Target, a phage associated protein from Neisseria: MTFEFKNIGCIASNKITEFILKNEKAYNLKYINDNQPIVFDEKSKIYECYLNEVLVAFIILEVWYYGDGYEIIFGTLTDDTNVHFTEILRQFLQNEYKEDLKIFALVKDDNPDKQTVFKILGKNGFIQDTFKQTKIYKDSRGKRGNEDEPDEFVYTPANNCEPT

Starting design, a 79-residue minibinder: MTLEEFEEEFNEIMDVVYNGELDKEVLEEIKELVDELKESVKELKEEGEEENEEAILEMQAMIKILKRKARDYRREHPQ

Here is the predicted structure of the unmutated complex.
Amino acid sequence: MTFEFKNIGCIASNKITEFILKNEKAYNLKYINDNQPIVFDEKSKIYECYLNEVLVAFIILEVWYYGDGYEIIFGTLTDDTNVHFTEILRQFLQNEYKEDLKIFALVKDDNPDKQTVFKILGKNGFIQDTFKQTKIYKDSRGKRGNEDEPDEFVYTPANNCEPT
Amino acid sequence: MTLEEFEEEFNEIMDVVYNGELDKEVLEEIKELVDELKESVKELKEEGEEENEEAILEMQAMIKILKRKARDYRREHPQ
Repeated sequence: MTFEFKNIGCIASNKITEFILKNEKAYNLKYINDNQPIVFDEKSKIYECYLNEVLVAFIILEVWYYGDGYEIIFGTLTDDTNVHFTEILRQFLQNEYKEDLKIFALVKDDNPDKQTVFKILGKNGFIQDTFKQTKIYKDSRGKRGNEDEPDEFVYTPANNCEPT
Repeated sequence: MTLEEFEEEFNEIMDVVYNGELDKEVLEEIKELVDELKESVKELKEEGEEENEEAILEMQAMIKILKRKARDYRREHPQ
């Protein structure tokens, strides 16, 4: 099963926009105009994923504000049970993503599919960051009563690995 | 700057964020603090990563938290 990826720039299609808005709590994205597509930073990249010319999923690489990495945002747009996002992400990382920047996935604690997302990320070489174990994080939470931060998973491209 | 000095600046910024007062001026202060933290982490690693492990991890945590607050602001105020 081979997926094709189409980079559509930084402006979400109507279908991706509608999907994100329907799931607004999971994505926590703000939108200035209800009838307008979601527009990301011009350095961000949106990929439509096709199986046999049918749109089945999307991947968004939203640039960090420093430009030193991407946050990955993704979703499945099909009810076809033979379409597995683990394989979509594997083919994306192997065949489409050619940059040396790290990719960060943020997984909200209240995501009802978080265990499935953890498995997808783990099978694709994302490593969970342990910053929530530090004193700085714990003190900030305790002093301010802030909401728990999402879990963070990091993909480091092989060409970004430092030799000795 | 020392870890204690970084923590003081971090906490001042986080109080502003917690009170809902994050704006473009505070965002620039976050960028400056992150840049200083990154440079300090680099220096500590060059001095001795094992000896400085705790300070490095704590500074990296400040960087991650600050970057997340900047990300949240950008999503709430798209260009």

The site combined acidic target residues (Glu62, Asp68, Glu71, Asp129, Glu149, Glu152) with exposed aromatic and aliphatic ones (Trp64, Tyr65, Phe131, Ile136, Tyr137). Binder helix 3 ran across it, while helix 1 lay by the target's Ile136 and Arg144, and helix 2 by its Tyr65 and Tyr66. All structures and outcomes here were computed by a prediction model, not measured, and real binding may differ.

The first variant, Lys64Arg with Arg74Glu in helix 3, was predicted to diminish binding relative to the start. Arg64 kept the lysine's salt bridges to target Asp129 and Glu152 but no longer rested against Phe131. Arg74 had hydrogen-bonded to the backbone of target Val63 and leaned on Tyr65, whereas Glu74 found no lasting partner. An acid probably suited this acidic site poorly, although neither replacement was tested alone.

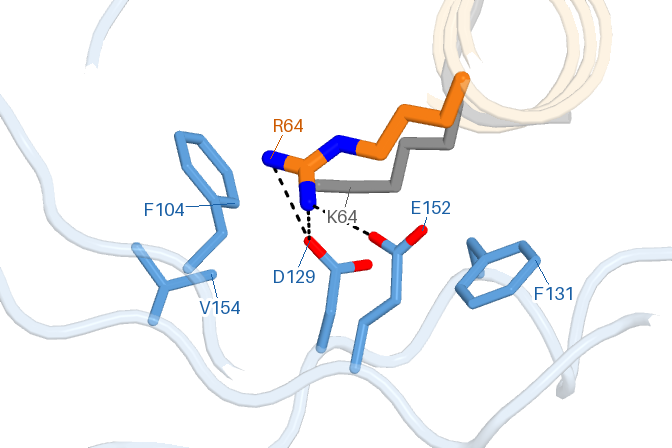
Lys64Arg near target Asp129, Phe131 and Glu152, with the old side chain gray, the new one orange and target residues blue. These views use one predicted model apiece and draw its polar contacts as dashes; the text goes by what most predictions agree on, which may be fewer bonds.

Glu58Thr with Glu76Trp, both in helix 3, was predicted to be severely damaging. Glu58 had nestled against target Thr134, Lys135 and Ile136, hydrogen-bonding to the backbone of Lys135 and Ile136, while Glu76 had only grazed target Lys30. The variant could not be placed reliably on the target, so its contacts offered no explanation.

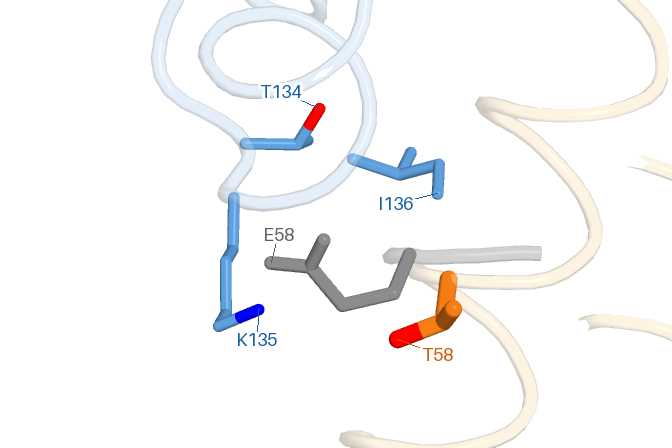
Glu58Thr beside target Thr134, Lys135 and Ile136.

Glu76Ala alone left predicted binding essentially unchanged. The faint touch on target Lys30 disappeared, and alanine formed nothing persistent in its place. This glutamate seemed dispensable, though that did not establish room for a tryptophan. The starting design remained the running best.

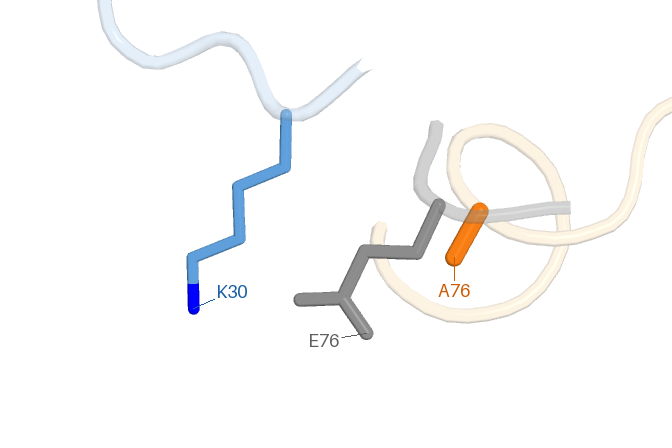
Glu76Ala near target Lys30.

Predicted binding was reduced by Glu58Tyr with Ala61Leu, a turn apart on helix 3. Tyr58 still met target Ile136 but lacked the glutamate's hydrogen bonds to the backbone. Leu61 lay against target Phe131 and Tyr137, whereas alanine had touched Thr134. The binder shifted, and its Phe10 and Met62 came away from target Ile136. Added bulk, lost hydrogen bonds or both may have unseated it.

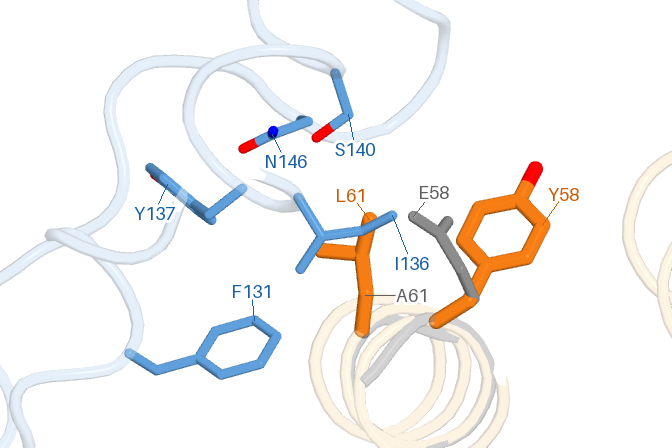
Glu58Tyr and Ala61Leu near target Phe131, Ile136 and Tyr137, with the old binder overlaid on the new pose.

The single replacement Glu58Asn was predicted to be damaging. The shorter, neutral asparagine only brushed target Lys135 and Ile136 and no longer hydrogen-bonded to their backbone. This isolated position 58 and suggested that glutamate's reach and charge helped anchor helix 3, a carboxylate being a good acceptor for backbone NH groups.

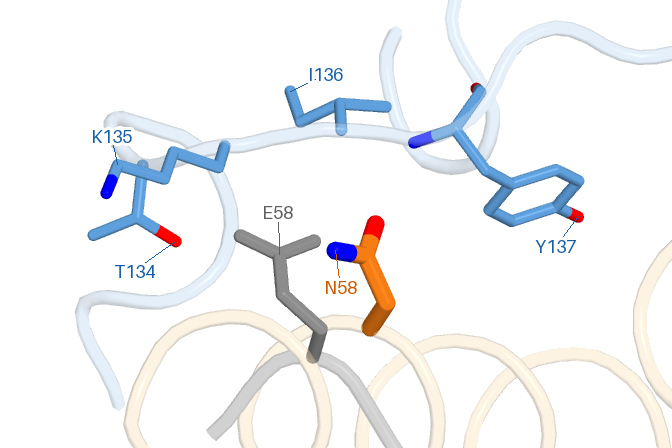
Glu58Asn beside target Thr134, Lys135, Ile136 and Tyr137.

Asn11Phe in helix 1 with Lys38Arg in helix 2 was predicted to boost binding. Asn11 had hydrogen-bonded to target Arg144; Phe11 instead settled against target Ile136, Asp139 and Ser140. Arg38 preserved the salt bridge to target Asp68, and binder Arg71 lost contact with target Trp64. Burying more nonpolar surface around Ile136 was a plausible source of the gain, though Phe11 was not tried alone. This variant became the running best, and both replacements were carried forward.

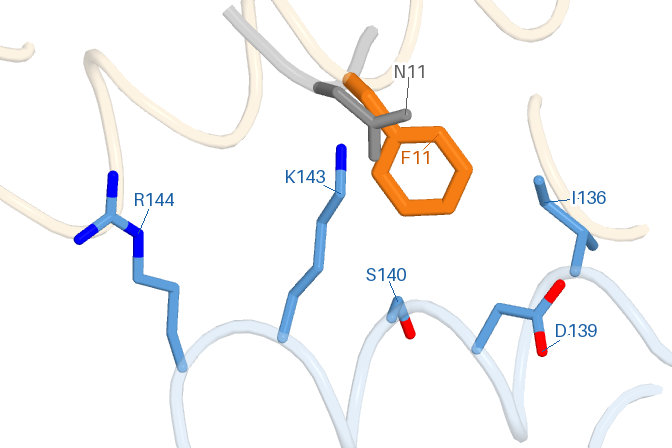
Asn11Phe among target Ile136, Asp139, Ser140 and Arg144.

Glu8Lys, a charge reversal in helix 1, was predicted to be tolerated, with no clear benefit. Neither side chain engaged the target consistently, which probably explained the indifference. A hydrogen bond appeared elsewhere, between binder Lys45 and target Thr164, but the replacement was not kept.

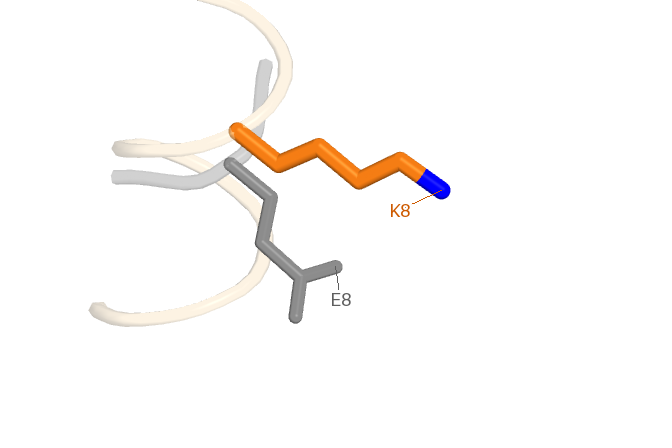
Glu8Lys, with no target residue near enough to draw.

With Arg38Lys in helix 2 and Arg68Phe in helix 3, predicted binding stayed about level. The restored Lys38 still paired with target Asp68. Arg68 had formed salt bridges to target Glu149 and Glu152 and a hydrogen bond to the Pro150 backbone. Phe68 gave these up but fitted against target Trp64, Leu106, Phe131, Glu149, Pro150 and Glu152. Broad packing by the ring may have offset the polar losses. The running best stood.

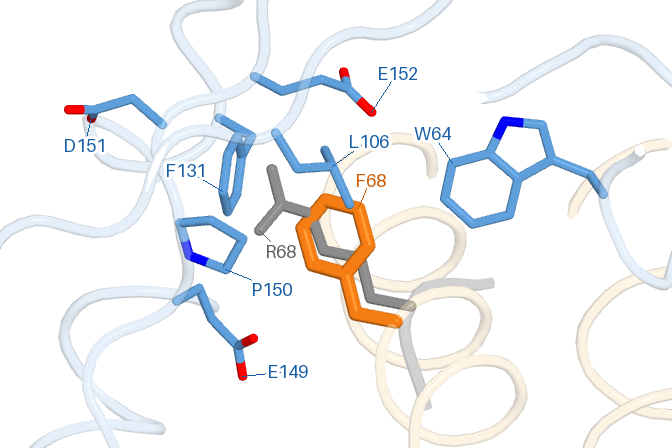
Arg68Phe among target Trp64, Leu106, Phe131, Glu149, Pro150 and Glu152.

Leu27Met in helix 2 with Lys67Gln in helix 3 was predicted to be neutral. Met27 stayed on target Tyr65, as leucine had, and added a backbone hydrogen bond with Tyr66. Gln67 exchanged the lysine's salt bridge to target Asp68 for a hydrogen bond to Trp64, which both side chains touched. It looked like an even trade, and neither replacement was adopted.

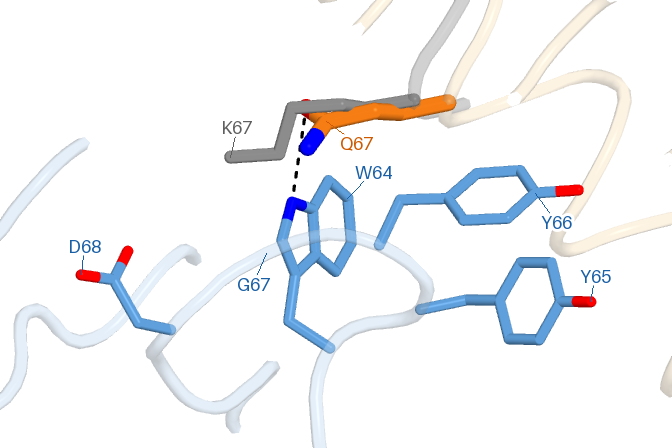
Lys67Gln near target Trp64, Tyr65, Tyr66 and Asp68.

Lys64Tyr in helix 3 made little difference to predicted binding. The salt bridges to target Asp129 and Glu152 were lost, while the ring lay against target Trp64, Phe131, Tyr137 and Glu152. As at binder position 68, aromatic packing apparently could stand in for charge pairing. The running best kept its lysine.

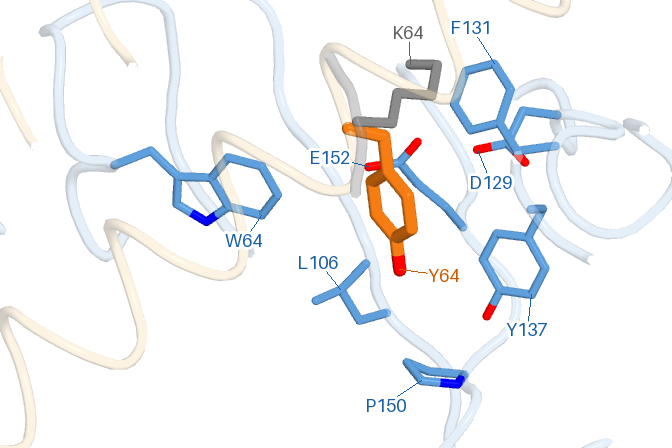
Lys64Tyr among target Trp64, Asp129, Phe131, Tyr137 and Glu152.

Tyr18Gln in helix 1 was predicted to be advantageous. Tyrosine had contacted target Arg144 and hydrogen-bonded to Asn146, whereas glutamine rested against Lys143 in the same loop. Binder Phe10, Met14 and Ile30 gained contacts with target Ser140, Lys143 and Tyr66, respectively, although binder Lys69 lost its salt bridge to target Glu149. The slimmer side chain may have let helix 1 sit more snugly against the loop. This variant became the running best.

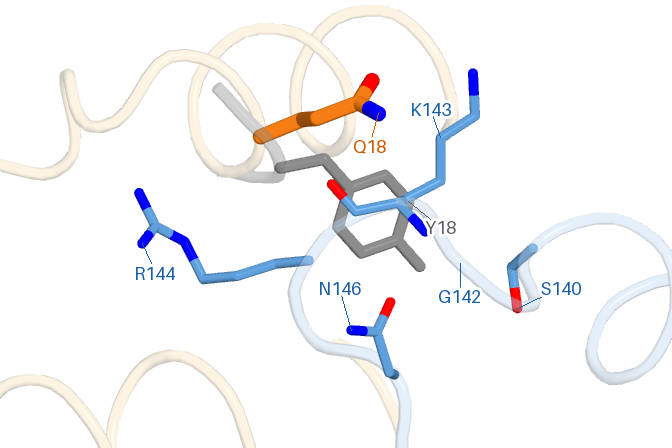
Tyr18Gln beside target Lys143, Arg144 and Asn146.

Met62Leu with Arg75Tyr, both in helix 3, was predicted to diminish binding sharply. Leu62 retained the methionine's contact with target Ile136. Tyr75 stayed on target Leu29 but lost the arginine's contact with Tyr31 and its salt bridges to Glu62 and Glu71. Helix 1 also lost contacts with target Asp139 and Lys143. Removing the positive charge beside those glutamates seemed the likelier cause, though a contribution from Leu62 could not be excluded.

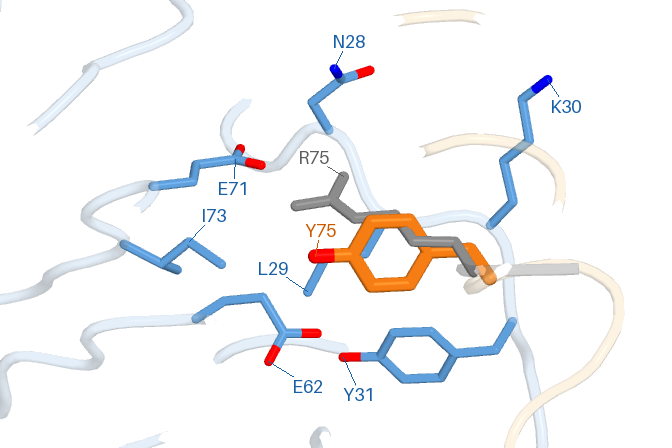
Arg75Tyr near target Leu29, Tyr31, Glu62 and Glu71.

Combining Leu27Tyr in helix 2 with Arg68Leu in helix 3 reduced predicted binding. Tyr27 scarcely reached target Tyr65, where leucine had packed, and the backbone hydrogen bond with Tyr66 vanished. Leu68 touched target Leu106, Glu149 and Pro150, offering neither arginine's salt bridges nor phenylalanine's wider coverage. Either replacement could have been responsible.

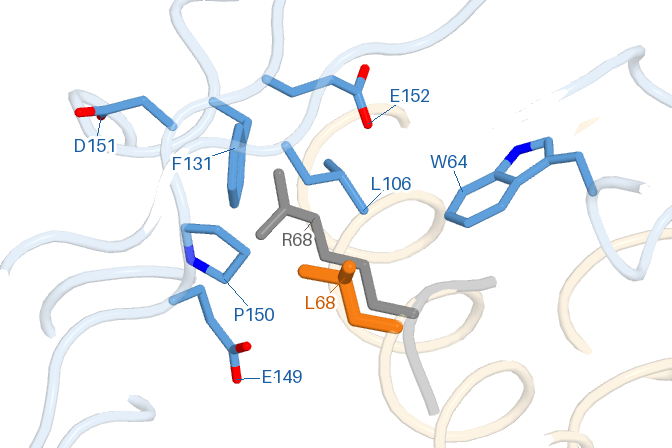
Arg68Leu among target Leu106, Phe131, Glu149, Pro150 and Glu152.

The helix 3 pair Ile65Met and Arg71Val was predicted to be damaging. Met65 kept the isoleucine's contact with target Tyr137 and extended to Phe131 and Ile136. Binder Arg71, however, had lain against target Trp64 and Leu106 and formed a salt bridge with target Glu71, while the short valine merely skimmed Tyr65. That loss probably outweighed any benefit from methionine, but the effects were not separated.

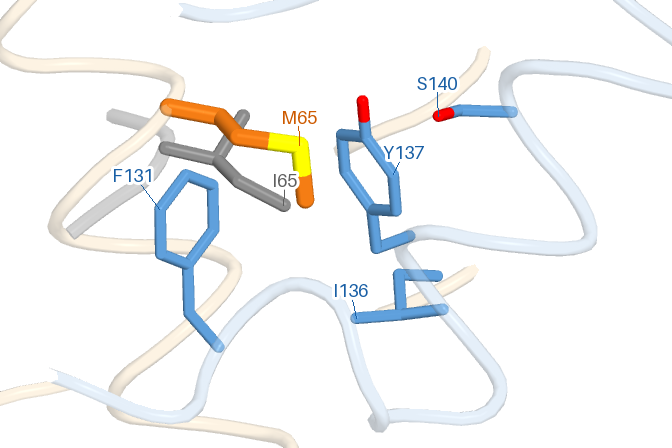
Ile65Met near target Phe131, Ile136 and Tyr137.

For Asp15Tyr with Gln18Tyr in helix 1, predicted binding was reduced. Asp15 had formed a salt bridge with target Lys143, whereas Tyr15 held no stable contact. Tyr18 touched Lys143, as glutamine had, and regained target Arg144 and Asn146, but binder Phe10 and Met14 left target Ser140 and Lys143. This echoed the earlier preference for glutamine, with the missing salt bridge a possible further cost.

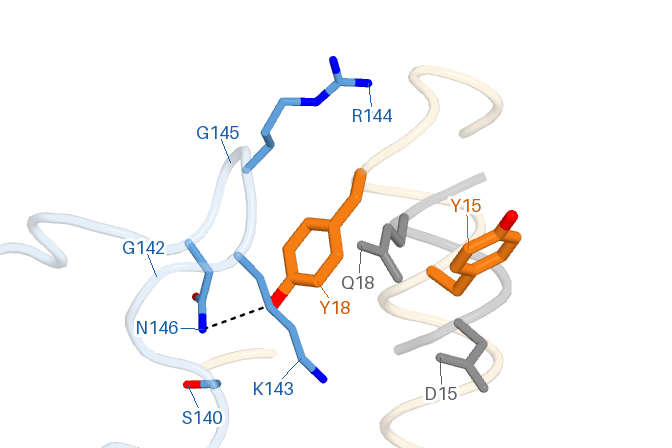
Gln18Tyr and Asp15Tyr beside target Ser140, Lys143, Arg144 and Asn146.

The overall best design carried Asn11Phe, Tyr18Gln and Lys38Arg. Its predicted binding was greatly improved over the start, and its interface was modelled with confidence.

Final design: MTLEEFEEEFFEIMDVVQNGELDKEVLEEIKELVDELRESVKELKEEGEEENEEAILEMQAMIKILKRKARDYRREHPQ

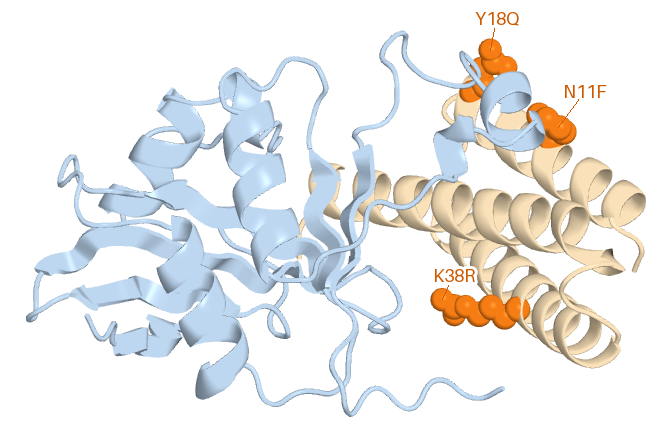
The whole final complex, with the target pale blue, the binder pale orange and the side chains changed from the start as orange spheres.

The predictions favored an interface built on binder helix 3, with glutamate at 58 reaching the backbone of target Lys135 and Ile136. They also favored arginines at 71 and 75 facing target Glu62 and Glu71, and at 74 by the Val63 backbone, although that evidence came from paired replacements. Binder positions 64 and 68 accepted either a long basic side chain or an aromatic ring, matching a patch both acidic and hydrophobic. On helix 1, the favored combination was phenylalanine at 11 against target Ile136, with aspartate at 15 and glutamine at 18 beside target Lys143. Helix 2 accommodated leucine or methionine at 27 and lysine or arginine at 38. The predictions argued against shortening or neutralizing Glu58 and, less directly, against removing the arginines at 71, 74 and 75 or placing tyrosine at 15 or 27.